# Nanobody mutants against basic blue protein

The site on basic blue protein is built from loops that mix small nonpolar side chains and rings with acidic groups and exposed backbone. A binder has to cover this uneven surface closely while compensating any polar groups it shields from water.

Target sequence: MARQAQGGCSASQATTVAATLLVLLFLRFHSTEATSTFTVGDTSGWTYNIQSWTNGKQFKAGDTLIFNYDASIHNVAVVDGNNYQSCRASPTSKSFSSGKDQIKLSKGRNYFICSIPGHCEAGLKLAVDAS

Starting nanobody (VHH): DVQLVESGGGLVQAGGSLRLSCAASGFTFSSYIMYWGRQAPGKGREWVSFISSNGGMTAYASSVKGRFTISRDNAKNTLYLQMNNLKPEDTALYYCAKAASPRGGSPASWGQGTQVTVSS

A model of the two together, with the target as the first chain:
């Protein structure tokens, strides 16, 4: 074996560096894949004055919100910021009325209201920032 | 046979006040969310105010918030709307309404209305 040090060092160093880079990339990739599910209002569900439920929570794109409510008295409309402020759902707003809706968060601001007259104005509205 | 009878409307000068009443019968008043709505000449009916069955939660349309106060007396089966600092744009036929179900929902049963006219 006339060149043992050269052949062994080159192959071993390249393999170790590649494995280390793959592990670091793998760890970084896995740390960004987790998504969470949140039940809006916890046990109280989708109800009036709900915004304070977000206190102490961090939301990410791809997280799911679950809206639990009595479908005979509430709904969930996905609205833009202007309609959120004015408490109006447009005919083109995506609306849910199942009583247990699962809605995935988009990156950025997500706005939800109940469009039953008076309910949004009574605080049945939610704004969530998902990073 | 839900019956809702509004009263207390009339002619008032701008800046004045009126108190509307709605006498309710034919249902368990204390179990229902109640509404005030209005219809101005040439316009559709719009909601004005809402009150929960026990009176603990209220909401108002932005055009009246801070000037109008909804209240109820469950012992007398009566809904009220105190209207202060009235403006000509408050001129309308005012209606009370019962929510669709005891637990809430859209307004479903309406009274005949009481006319409010605000002159400048």
């Amino acid at each position: 074996m006339a060149r043992q040090a050269q052949g062994g060092c080159s192959a071993s160093q390249a393999t170790t560096v590649a494995a280390t880079l793959l592990v670091l990339l793998f760890l970084r990739f896995h740390s960004t894949e987790a998504t969470s599910t949140f039940t809006v209002g916890d046990t109280s569900g989708w109800t009036y004055n709900i915004q304070s439920w977000t206190n102490g929570k961090q939301f990410k794109a791809g997280d799911t919100l679950i809206f639990n409510y009595d479908a005979s008295i509430h709904n969930v409309a996905v609205v833009d910021g202007n309609n959120y402020q004015s408490c109006r759902a447009s005919p083109t707003s995506k609306s849910f009325s199942s009583g247990k809706d699962q809605i995935k968060l988009s990156k950025g601001r997500n706005y939800f209201i109940c469009s039953i007259p008076g309910h949004c104005e009574a605080g049945l509205k939610l704004a969530v920032d998902a990073s | 046979d839900v019956q809702l009878v509004e009263s207390g409307g009339g002619l008032v000068q701008a800046g004045g006040s009126l108190r509307l009443s709605c006498a309710a019968s034919g249902f368990t008043f204390s179990s229902y969310i109640m509404y005030w709505g209005r219809q101005a000449p040439g316009k559709g009916r719009e909601w004005v105010s809402f009150i929960s069955s026990n009176g603990g939660m209220t909401a108002y349309a932005s055009s009246v918030k801070g000037r109008f106060t909804i209240s109820r007396d469950n012992a007398k089966n009566t809904l009220y709307l105190q209207m202060n600092n009235l403006k000509p744009e408050d001129t309308a036929l005012y209606y009370c309404a019962k929510a669709a179900s005891p637990r809430g929902g859209s307004p479903a049963s309406w009274g005949q209305g009481t006319q409010v006219t605000v002159s400048s």

All structures and outcomes here are computed from models of the interface, not measured. Numbering is sequential along each chain, not by an antibody scheme. Each mutant is made from, and compared with, the best design so far, called the reference.

## M57Y

Binder M57, in CDR2, rests against target Y48 and A122. On a quick pass, M57Y seems to hurt predicted binding. The mutant has no reliable placement on the target, perhaps because a rigid ring cannot follow methionine's flexible path. M57 stays.

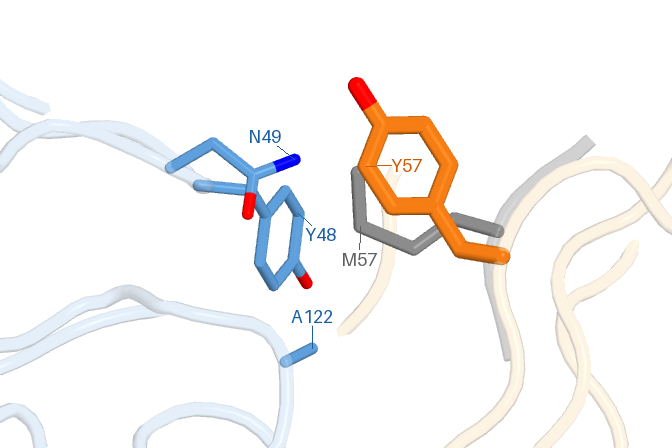
M57Y near target Y48, N49 and A122, with the old side chain gray, the new one orange and target residues blue. These views use one predicted model apiece and draw its polar contacts as dashes; only those that persist from model to model count as bonds in the text.

## S106F

Binder S106, in CDR3, grazes target I116 and P117. S106F appears inconsequential for predicted binding. Phenylalanine lies against both residues, but the added contact brings no clear gain, so S106 stays.

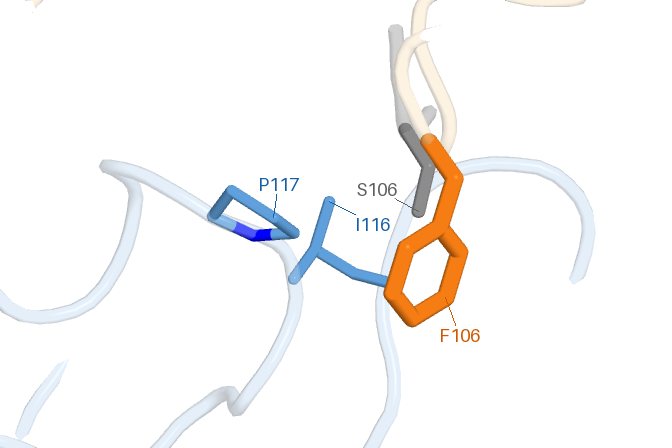
S106F beside target I116 and P117.

## R103V

Binder R103, in CDR3, contacts target D70 and I73 and forms a salt bridge with D70. R103V is predicted to help binding. Valine keeps I73 and gives up D70, suggesting that the ion pair does not repay the cost of ordering and desolvating arginine. This mutant becomes the reference.

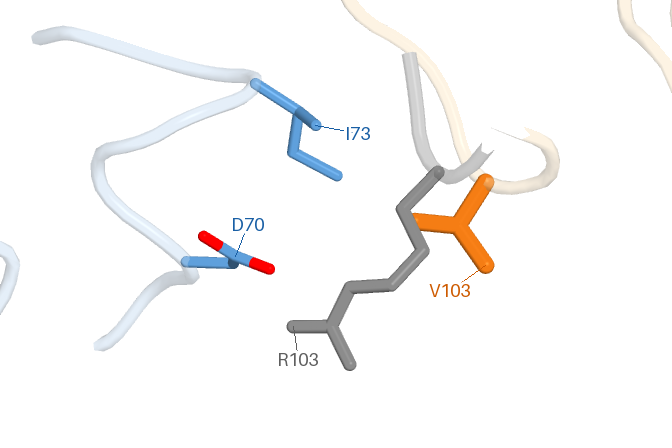
R103V with target D70 and I73.

## M57Y on the R103V background

Binder M57 still meets target Y48 and A122. With M57Y, computed affinity falls far below the reference. The binding geometry is uncertain, and the CDR3 change apparently does nothing to accommodate the ring. M57 stays.

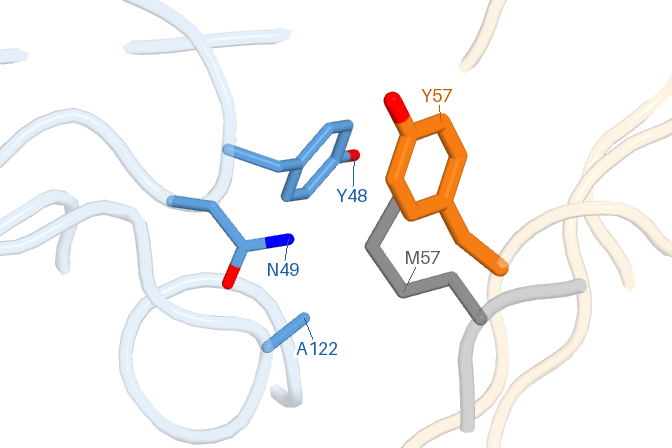
M57Y with target Y48, N49 and A122.

## I33L

Binder I33, in CDR1, only brushes target Y48. Following I33L, the modelled complex is more stable. Leucine's own contact is just as marginal, but target Y48 gains a hydrogen bond to the binder's V103 backbone and loses its packing with binder F50. The benefit may therefore come indirectly, from a rearrangement around Y48. I33L joins R103V in the reference.

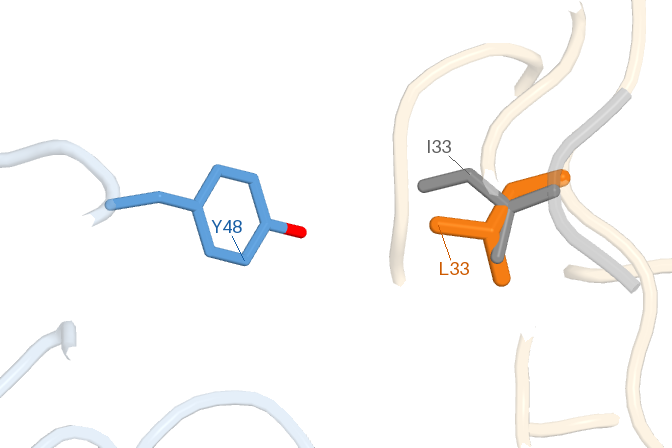
I33L near target Y48.

## F50N

Binder F50, in CDR2, covers target G118, H119 and A122. At a glance, F50N seems to hurt predicted binding severely. No convincing complex emerges, plausibly because a polar amide is poorly satisfied where a nonpolar ring sat. The mutation is dropped.

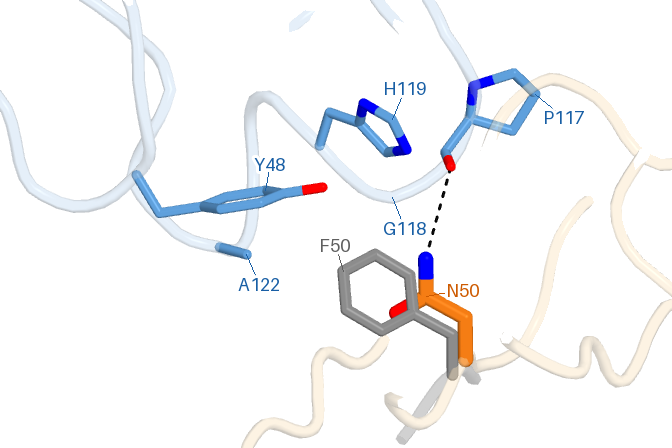
F50N among target Y48, P117, G118, H119 and A122.

## Y35L

Binder Y35, in CDR1, lies against target P117 and hydrogen-bonds to its backbone. Y35L appears highly detrimental to predicted binding, and the mutant cannot be placed with confidence. Leucine lacks both the hydroxyl and the ring, and either loss could be responsible. Y35 stays.

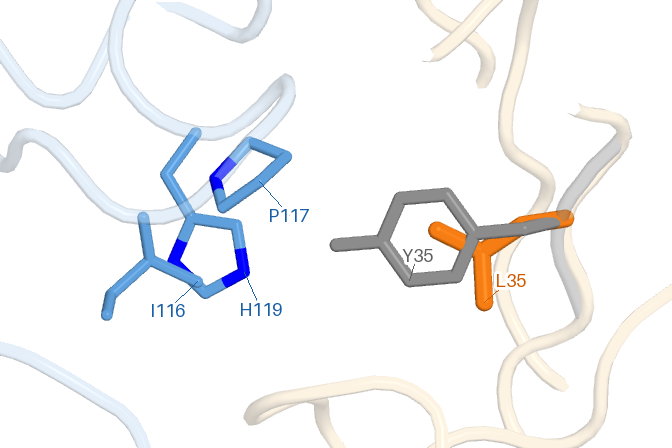
Y35L laid onto the earlier design's pose, with target I116, P117 and H119.

## A59T

Binder A59, in CDR2, sits against target E121 and A122. A59T is expected to hurt binding. Threonine keeps A122 but trades E121 for G118, so its branched side chain may disturb a close fit. A59 stays.

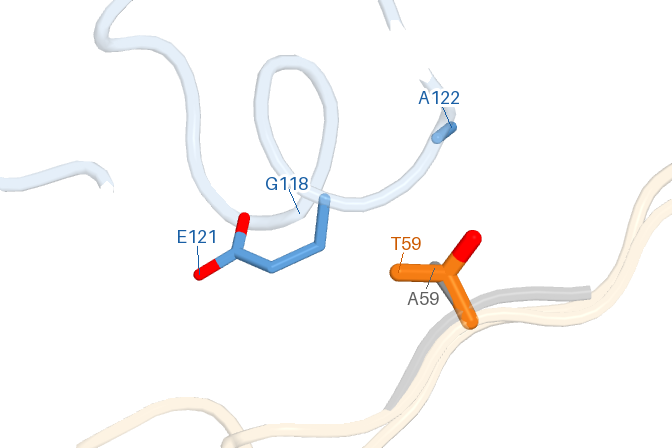
A59T with target G118, E121 and A122.

## M57Y on the I33L/R103V background

In this reference, binder M57 leans on target Y48 alone. Predicted affinity for M57Y shows a steep decline. The model again finds no dependable arrangement, suggesting that I33L makes no room for tyrosine. The reference stands.

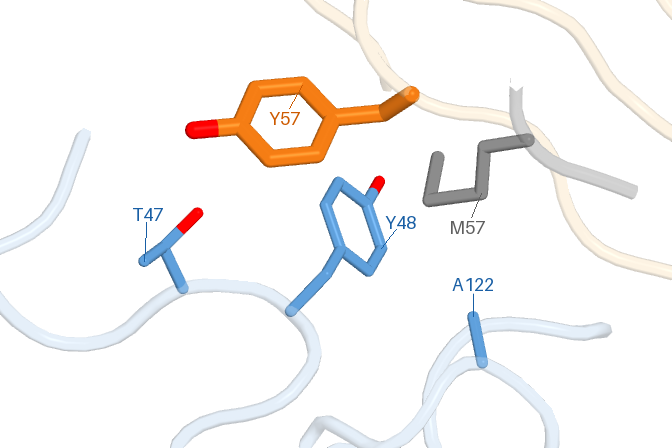
M57Y near target T47, Y48 and A122.

## M57F

The same binder methionine, next to target Y48, now becomes a ring without a hydroxyl. Following M57F, the computed complex is much less stable, and its geometry is unresolved. Since phenylalanine fares like tyrosine, ring shape or bulk is a likelier cause than the hydroxyl. M57 stays.

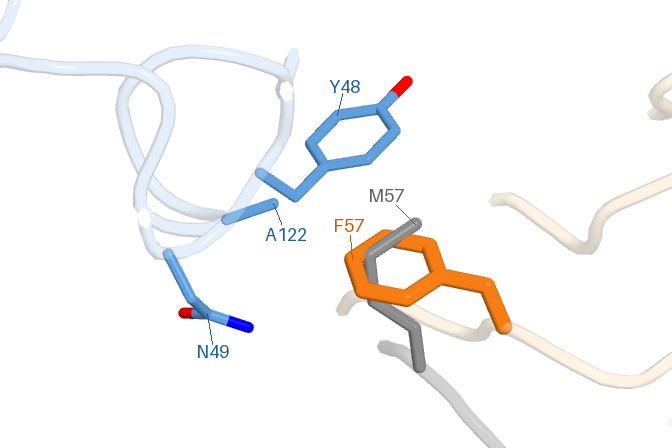
M57F near target Y48, N49 and A122.

## F50L

Leucine replaces binder F50, which spans target G118, H119 and A122. On a quick pass, F50L seems to help predicted binding greatly. L50 packs only against G118, while binder M57 regains target A122. Taken with F50N, this suggests that a smaller side chain lets the surfaces settle together, provided it stays nonpolar. F50L is carried forward with I33L and R103V.

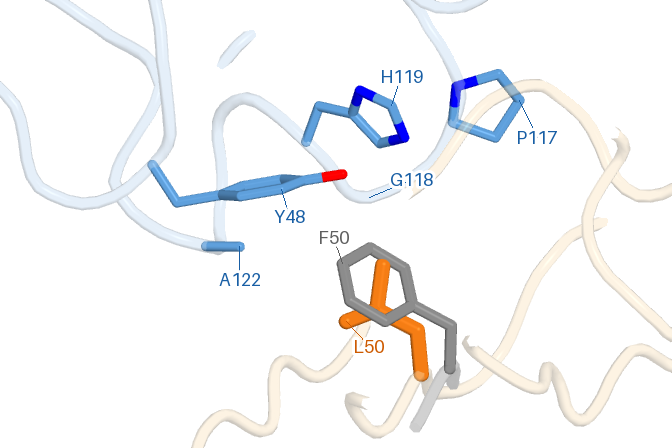
F50L among target Y48, P117, G118, H119 and A122.

## M57Y on the I33L/F50L/R103V background

Binder M57 now touches both target Y48 and A122. M57Y appears strongly detrimental to modelled binding. This time tyrosine is placed against those same residues, so the contacts do not explain the loss, though poorer shape fit is plausible. M57 stays.

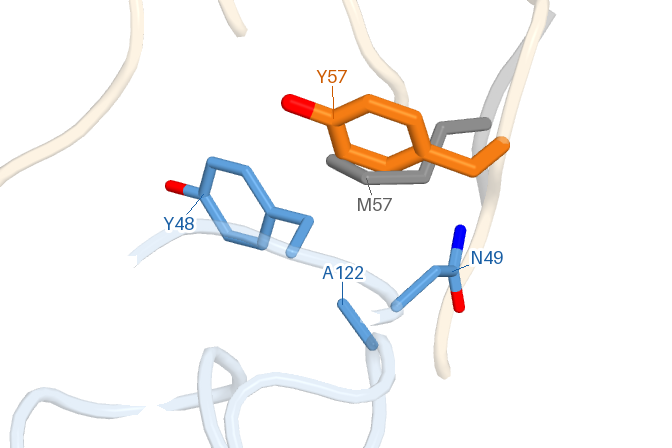
M57Y beside target Y48, N49 and A122.

## G105F

Binder G105, in CDR3, hydrogen-bonds through its backbone to target H119. G105F is predicted to hurt binding badly. No trustworthy bound structure results; the large ring may block the close approach that this bond needs. G105 stays.

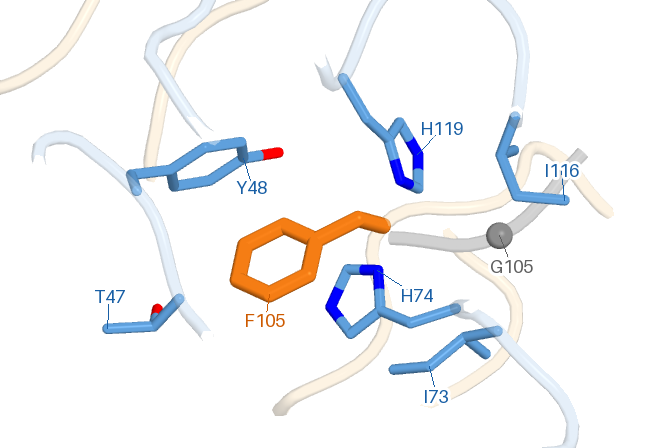
G105F among target T47, Y48, I73, H74, I116 and H119.

## G105P

Proline replaces binder G105, the backbone partner of target H119. Computed affinity drops sharply from the reference, and the mutant's placement is uncertain. Proline restricts the backbone and has no amide hydrogen. Together with G105F, this suggests a need for glycine's small size or conformational freedom, and G105 is kept.

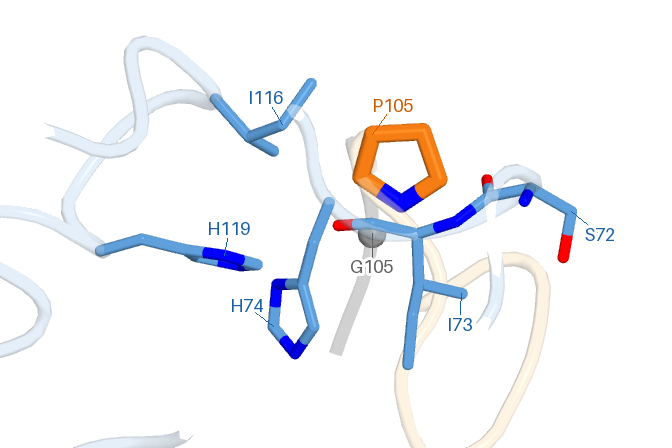
G105P laid onto the earlier design's pose, with target S72, I73, H74, I116 and H119.

## S101N

Binder S101, in CDR3, makes glancing contact with target S72 and I73. Following S101N, the predicted complex is about equally stable. Asparagine meets I73 more fully, but an amide probably gains little from a hydrocarbon neighbour. S101 stays.

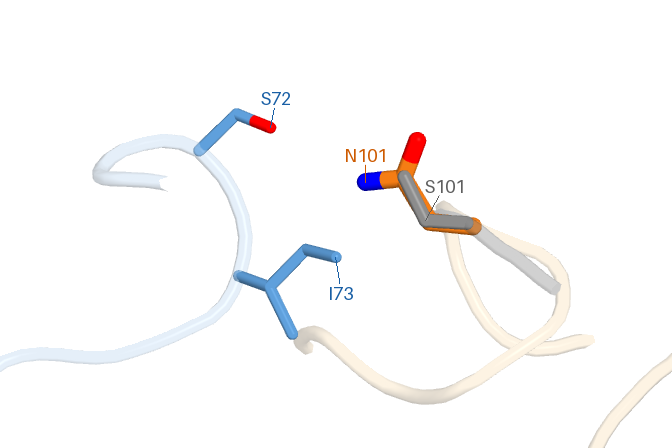
S101N beside target S72 and I73.

## S53G

Binder S53, in CDR2, has no consistent contact with the target. At a glance, S53G seems binding-neutral in the prediction. Glycine makes no lasting contact either, as expected of a position outside the interface. The reference is unchanged.

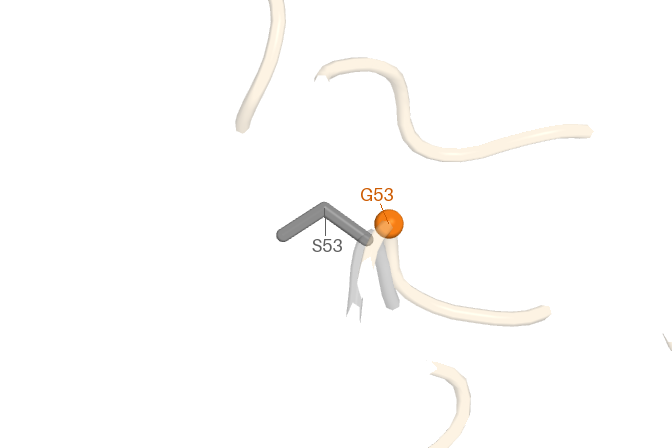
S53G, with no target residue close enough to be drawn.

## S106L

Leucine replaces binder S106, which skims target I116 and P117. S106L appears to make little difference to computed binding. Like phenylalanine, leucine settles against both residues without a clear benefit, so added contact here is a poor guide to the outcome. S106 stays.

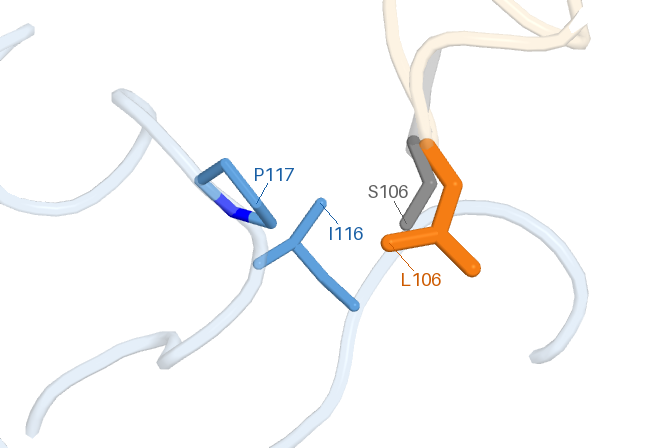
S106L beside target I116 and P117.

## I33L, F50L and R103V together

The best design carries I33L, F50L and R103V. Its predicted binding is far better than that of the start, and its interface is modelled with confidence.

Final sequence: DVQLVESGGGLVQAGGSLRLSCAASGFTFSSYLMYWGRQAPGKGREWVSLISSNGGMTAYASSVKGRFTISRDNAKNTLYLQMNNLKPEDTALYYCAKAASPVGGSPASWGQGTQVTVSS

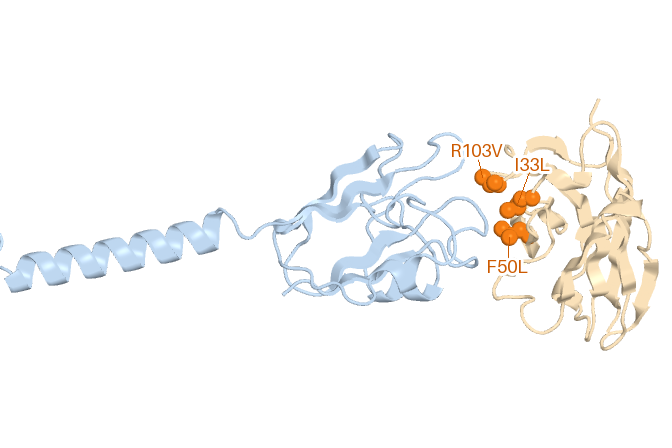
The whole final complex, with the target pale blue, the binder pale orange and side chains that differ from the start as orange spheres.

## What this target wants from a binder

The predictions favor close coverage of the target loop from P117 to A122, along with target Y48. Binder Y35 pairs ring packing with a hydrogen bond to the P117 backbone, and leucine is a poor substitute. Binder framework residue W47 covers target P117, G118 and E121, and binder P107 also meets P117, although neither position is varied here.

In the binder's CDR2, the models prefer nonpolar side chains of modest size: leucine at 50, flexible methionine at 57 and alanine at 59. In CDR3 they favor valine over arginine at 103 and glycine at 105, whose backbones hydrogen-bond to target Y48 and H119 respectively. Leucine at binder position 33 seems to help indirectly.

The predictions argue against aromatic rings at binder position 57, asparagine or the bulkier phenylalanine at 50, threonine at 59, and phenylalanine or proline at 105. The changes tried at 53, 101 and 106 are tolerated but offer no clear gain. Overall, the models appear to reward fit and backbone hydrogen bonding more than extra side-chain contact.